The target is a ricin B lectin domain-containing protein from Bailinhaonella thermotolerans: MLVAAAGLGVLATTVVTTPSSAAPAKAGHGPYYYIIAGHSGRSLMAETRWTPDGPGVLQAGGNDASHHWRVLNWGHAVVLVNRHTGLCATVPLGDDRRVRQERCDTGVLIRERATWRVESPRALWAGRYQHFRSYYNGDCMDVYGKSRRKFKIVQHFPCHGDWNQRFRLVRVPGT

The starting design is a 65-residue minibinder: MDFSDYSKYSSKDIRKLIIRVLRKHFGGKSAELIKILKKIEDSTKLLKLFDEFIKKEGFTVFKYK

Computed backbone of the complex, before any changes:
Amino acid sequence: MLVAAAGLGVLATTVVTTPSSAAPAKAGHGPYYYIIAGHSGRSLMAETRWTPDGPGVLQAGGNDASHHWRVLNWGHAVVLVNRHTGLCATVPLGDDRRVRQERCDTGVLIRERATWRVESPRALWAGRYQHFRSYYNGDCMDVYGKSRRKFKIVQHFPCHGDWNQRFRLVRVPGT
Amino acid sequence: MDFSDYSKYSSKDIRKLIIRVLRKHFGGKSAELIKILKKIEDSTKLLKLFDEFIKKEGFTVFKYK
Repeated sequence: MLVAAAGLGVLATTVVTTPSSAAPAKAGHGPYYYIIAGHSGRSLMAETRWTPDGPGVLQAGGNDASHHWRVLNWGHAVVLVNRHTGLCATVPLGDDRRVRQERCDTGVLIRERATWRVESPRALWAGRYQHFRSYYNGDCMDVYGKSRRKFKIVQHFPCHGDWNQRFRLVRVPGT
Repeated sequence: MDFSDYSKYSSKDIRKLIIRVLRKHFGGKSAELIKILKKIEDSTKLLKLFDEFIKKEGFTVFKYK
């Protein structure tokens, strides 16, 4: 995986006005995944509207880039980066119960708040349902009120065994 | 460090986050800084002092399993 991209950066120095067979950055943007809620079967969407408290995450069910997530994984840890916004799903500070989106900063002040623990990395990549538990406060990713409707908020909430706190990855076709 | 990312949060919440990070990753090395931070109300000053400490000490980022 790492090897294929490194040598091609040199070719970008050629000034060519015709379309190149080397696709621009599009080829380097995968893979992406839908995040599917267990109780509803709906995919999660990044809110695209800015608000003073920051955009959140919604249970929705569409298939555009706001529903696509890059999943960065190390051991049990995952970071979820939205394809459309470029932002990471986070636990905010204070009393905000929503999962929000913030810049994916690698600095120490955001790292735990943007990182989720899965119980099984094998289950993660096999597309099986499991909890996504915040490294920051131990809460689970949770669809508010176990609602099956579109556009309901995704919150962080004490972990329990119900299906509105279980999520699985489904690869976005063609990525 | 881009402090504008934290403008939406209260200085109380920022202080709490910073102290949590200092205790977790620096332990006793951060004790004097923590005493100082508890007296500061300005979130920009909190973030600046933290950033200066991190630059001086280097940092150990969380290791996940």

The site combines hydrophobic target residues (Leu93, Val108, Leu109) with charged ones (Glu102, Arg103, Arg111, Glu112) and the loop tyrosines Tyr135 and Tyr136. The binder meets it with both terminal loops and helices 1 and 3. All structures and outcomes here are computed, and none has been measured. Each candidate is built on and compared with the incumbent, the best design so far.

K8N+I18V+R20Q+K65R makes predicted binding much weaker. No reliable pose emerges. Binder Arg20 in helix 1 bridges to target Glu112 and touches Tyr136. Neutral glutamine cannot keep that salt bridge, though any of the changes could be responsible.

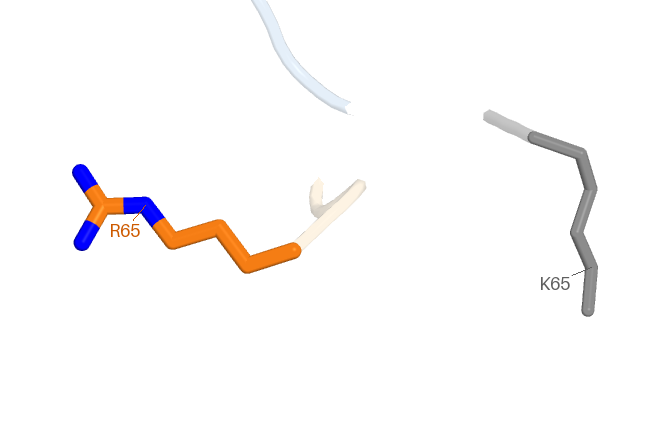
K65R on the incumbent's pose, with no target residue near enough to draw; close-ups show old side chains gray, new ones orange and target residues blue. Dashes in these pictures mark polar contacts in a single prediction; the text follows the consensus of the predictions, so the two can differ.

With D2I+I14E+K24Y, predicted affinity is far lower, and the binder's placement is uncertain. The changes remove the charges that pair binder Asp2 with target Arg103 and binder Lys24 with target Glu112. They also put an acid near the target's hydrophobic Leu93.

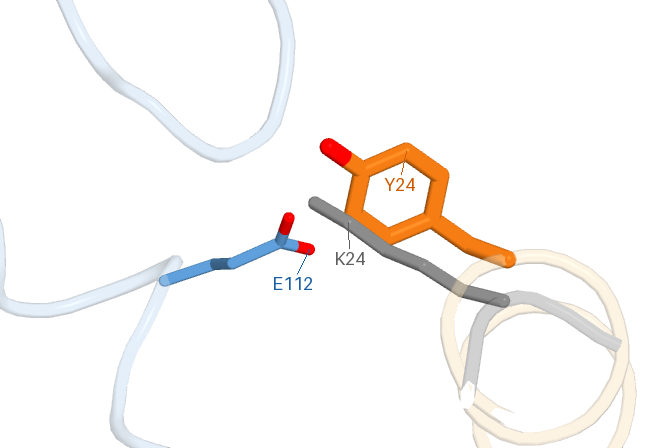
K24Y on the incumbent's pose, with target Glu112.

Y9S+L17D+F62H is expected to be a much weaker binder, again without a dependable pose. Binder Tyr9 lies against target Pro92 and Leu93 while hydrogen-bonding to Glu102, a reach serine lacks. Leu17 and Phe62 also give way to polar residues, plausibly a poor match for target Leu109 and Val108.

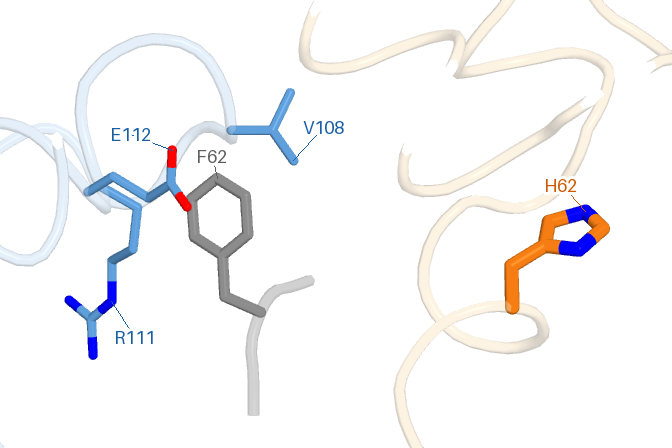
F62H on the incumbent's pose, with target Val108, Arg111 and Glu112.

Y6M+K8A+V61T+Y64K brings a large predicted loss and no trustworthy pose. The binder gives up the Tyr6 ring on target Leu109 and the Tyr64 ring among target Ala77, Arg111, Thr115 and Tyr135. Their separate costs are unknown.

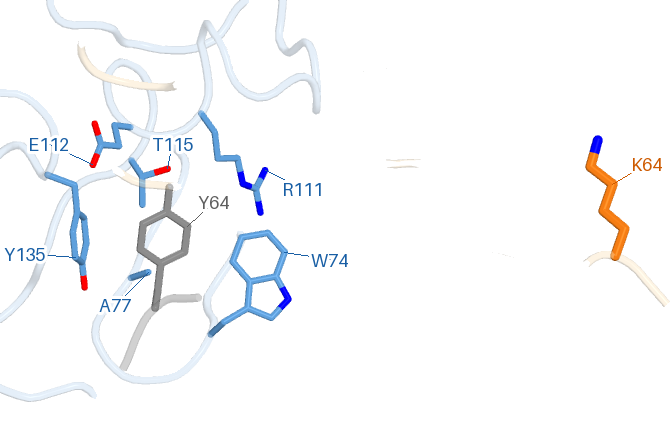
Y64K on the incumbent's pose, with target Trp74, Ala77, Arg111 and Tyr135.

L17G+K65M is expected to enhance affinity and becomes the incumbent. Glycine only grazes target Leu93 and Leu109, where leucine sat, and the terminal methionine loses a backbone hydrogen bond to target Tyr135. The binder shifts, however: Tyr6 reaches target Leu93 and Ile110, and Tyr9 hydrogen-bonds to the Leu93 backbone. Removing bulk from helix 1 may allow this seating, even though Arg20 loses its salt bridge to target Glu112.

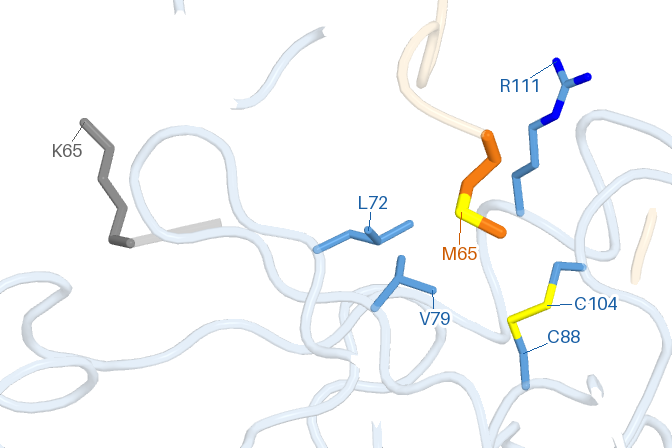
K65M with the old binder laid onto the new pose, near target Leu72, Val79 and Arg111.

Predicted binding is stronger with D5G+K16D+R20H+K56S, which is carried forward. Binder His20 keeps arginine's hold on target Tyr136, backbone hydrogen bond included. Gly5 gives up a salt bridge to target Arg103, and positions 16 and 56 have no lasting target contact before or after. The pose moves, but these contacts do not explain the gain.

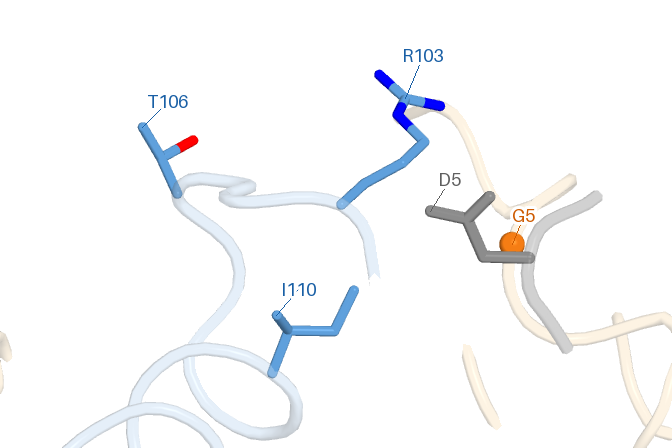
D5G with target Arg103, Thr106 and Ile110.

K8H+I14M lowers predicted affinity. Binder His8 touches target Asp53 but lacks lysine's hydrogen bond to its backbone. Met14 makes fuller contact with target Leu93 while Tyr6 loses it, so the new contact may come at the tyrosine's expense.

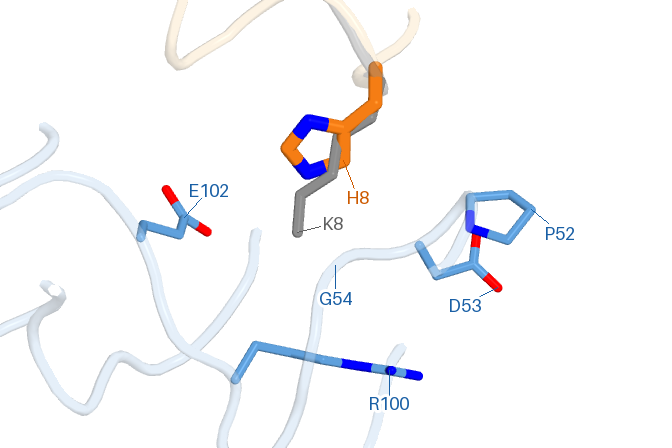
K8H with target Pro52, Asp53, Gly54 and Glu102.

For G5D+G17L+H20R+M65K, predicted binding is much weaker. These starting residues restore contacts: binder Asp5 bridges to target Arg103, and Leu17 meets target Leu93 and Leu109. But Asp5 also sits near the like charge of target Glu102, and in the shifted pose Tyr9 loses its hydrogen bond to the Leu93 backbone. Seating seems to matter more than added contact.

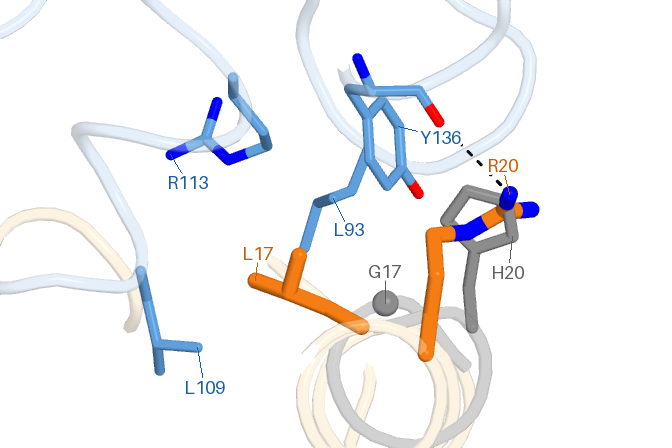
G17L and H20R with target Leu93, Leu109, Arg113 and Tyr136.

A large predicted loss follows Y9T+V21W+H25Y, and the pose is unresolved. Threonine is probably too short to span target Leu93 and Glu102 as binder Tyr9 does. In helix 1, bigger rings may crowd target Glu112, which touches Val21 and hydrogen-bonds to His25.

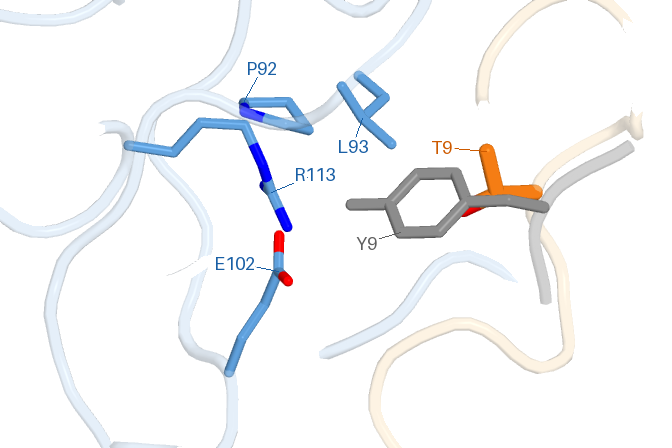
Y9T with target Pro92, Leu93, Glu102 and Arg113.

F50E+F59Y+V61I is expected to reduce affinity. Binder Phe50 in helix 3 covers target Val108 and Leu109, which glutamate merely brushes. Tyr59 loses phenylalanine's contact with Val108, and Ile61 adds little. Uncovering this hydrophobic patch likely outweighs a new salt bridge from binder Lys8 to target Glu102.

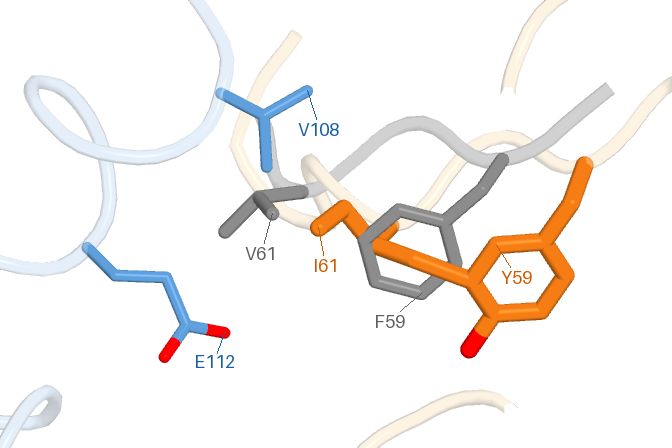
V61I and F59Y with target Val108 and Glu112.

K8R+I54K+Y64N is expected to be a weaker binder. Its Arg8 keeps the hydrogen bond to target Asp53 and adds a salt bridge to Glu102. The cost more plausibly lies with Lys54, which only skims target Val108 where isoleucine rested, or Asn64, which loses tyrosine's contact with target Trp74.

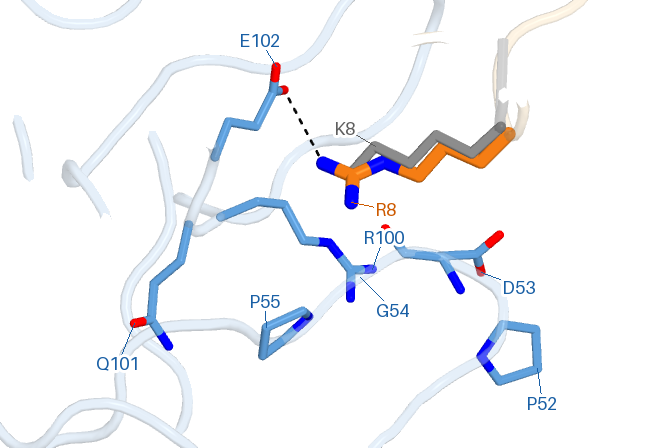
K8R with target Asp53, Arg100 and Glu102.

Predicted affinity is much lower for D2E+I14Y+F50Q+F62Y. Binder Glu2 keeps its charge but not the salt bridge to target Arg103, and Gln50 leaves target Val108. Tyr14 settles against target Leu93, and Tyr62 gains a backbone hydrogen bond to target Arg111. As the pose shifts, though, Tyr6 loses both Leu93 and Leu109, echoing the earlier enlargement at position 14.

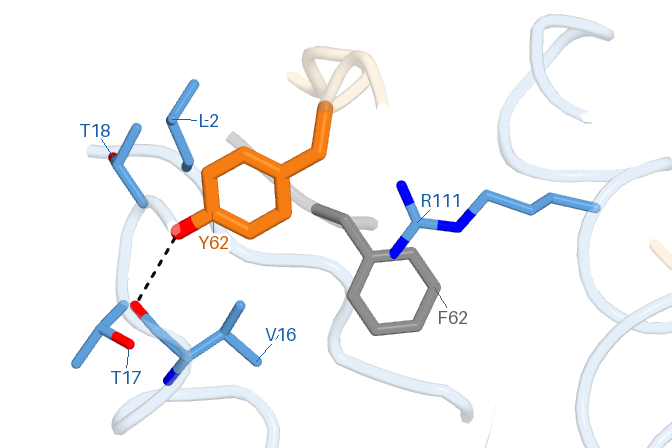
F62Y with the old binder laid onto the new pose, near target Leu2, Val16 and Arg111.

D13N+G17K+L47F+Y64H gives far weaker predicted binding, with no credible pose. Lysine puts bulk and charge where binder Gly17 lies close to target Leu93, Leu109 and Tyr136, which could disrupt the fit. The changes facing target Gly94, Leu109 and Trp74 may also contribute.

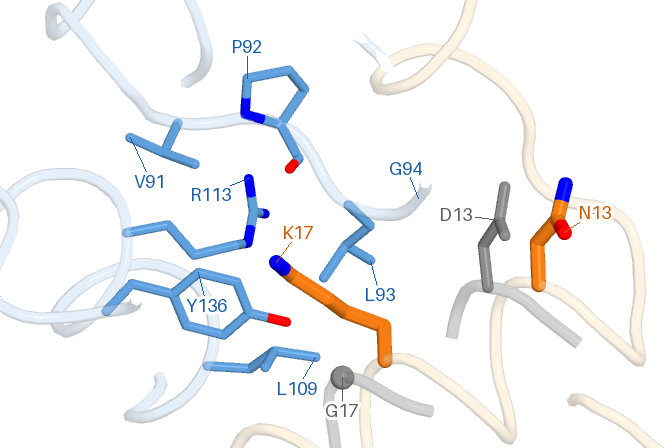
G17K and D13N on the incumbent's pose, with target Leu93, Gly94, Leu109 and Tyr136.

H20R+K24Y+L47Y+F59S is expected to reduce affinity sharply. Binder Arg20 misses histidine's hydrogen bond to the target Tyr136 backbone, and Tyr24 loses lysine's links to target Glu112 and Tyr135. Ser59 leaves target Val108. Tyr47 gains contact with target Leu109, evidently too little to compensate.

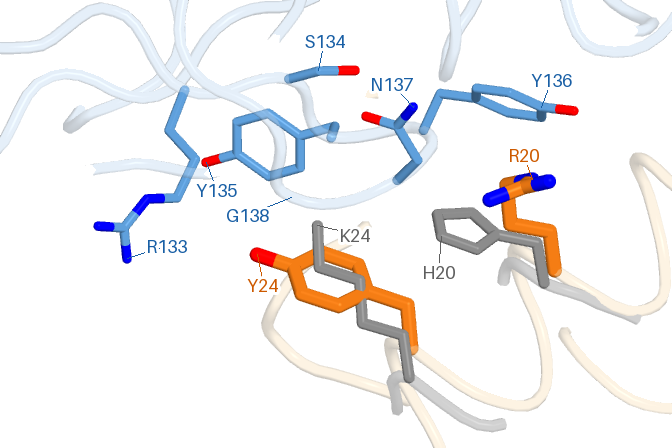
K24Y and H20R with the old binder laid onto the new pose, near target Tyr135, Tyr136 and Asn137.

Y6D+F50M+I54L is a predicted loss. Binder Asp6 keeps none of tyrosine's contacts with target Leu93, Leu109 and Ile110, as might be expected of a short acid facing hydrophobic residues. Leu54 still reaches target Val108, but Met50 covers Val108 and Leu109 poorly. Binder Asp2 also loses its salt bridge to target Arg103.

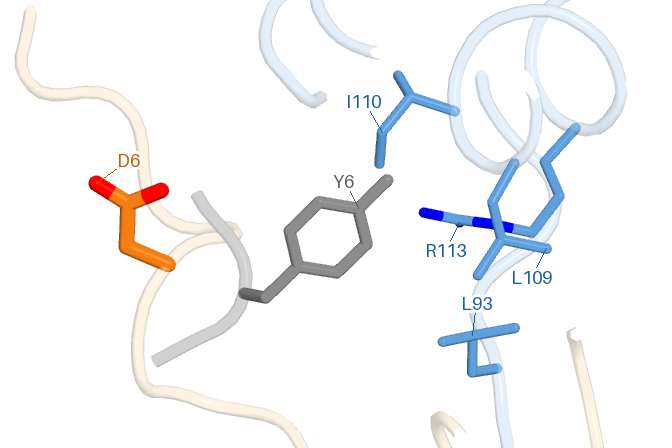
Y6D with target Leu93, Leu109, Ile110 and Arg113.

K48E+F62D+Y64K raises predicted affinity and becomes the incumbent. Where phenylalanine simply leaned on target Arg111, binder Asp62 forms a salt bridge. It also contacts target Trp74, with a backbone hydrogen bond. Lys64 only brushes target Tyr135, and position 48 stays off the interface. Charge pairing is the likeliest explanation, although Asp62 is never tested alone. Y64K also appeared in an earlier predicted loss, so its own effect is unclear.

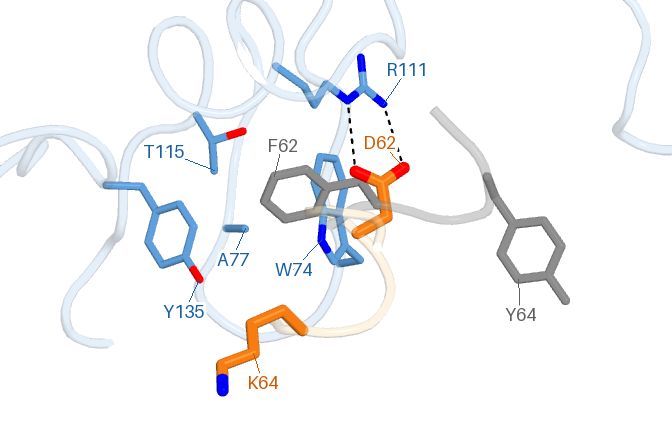
F62D and Y64K with target Trp74, Ala77, Arg111, Thr115 and Tyr135.

The best design carries D5G+K16D+L17G+R20H+K48E+K56S+F62D+Y64K+K65M. It has a confidently modelled interface and is expected to be a much stronger binder than the start: MDFSGYSKYSSKDIRDGIIHVLRKHFGGKSAELIKILKKIEDSTKLLELFDEFIKSEGFTVDKKM

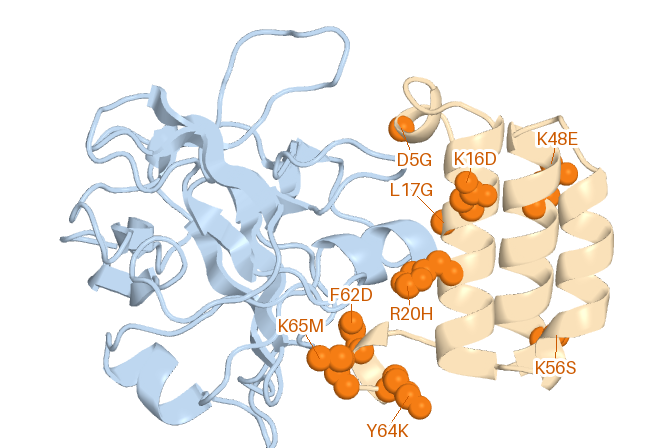
The final complex, target pale blue and binder pale orange, with side chains that differ from the start as orange spheres.

Since changes always come in groups, the preferences at individual positions are inferences. The predictions favor hydrophobic cover for the target's Leu93, Val108 and Leu109. Binder Tyr6 and Tyr9 supply it at Leu93, with Tyr9 also hydrogen-bonding to that backbone and to Glu102. Phe50, Ile54 and Phe59 surround Val108, and Tyr6 and Phe50 cover Leu109.

Around this core they favor matched polar groups: binder Asp2 for target Arg103, Lys8 for the Asp53 backbone, His20 for Tyr136, Lys24 and His25 for Glu112, and Asp62 for Arg111. Binder Met65 ends up against target Trp74 and Tyr135, and glycine appears to suit position 17. The predictions disfavor added bulk at binder positions 14 and 17, loss of the rings at 6, 9 and 50, removal of the charge at 24, and charged side chains facing target Val108 and Leu109.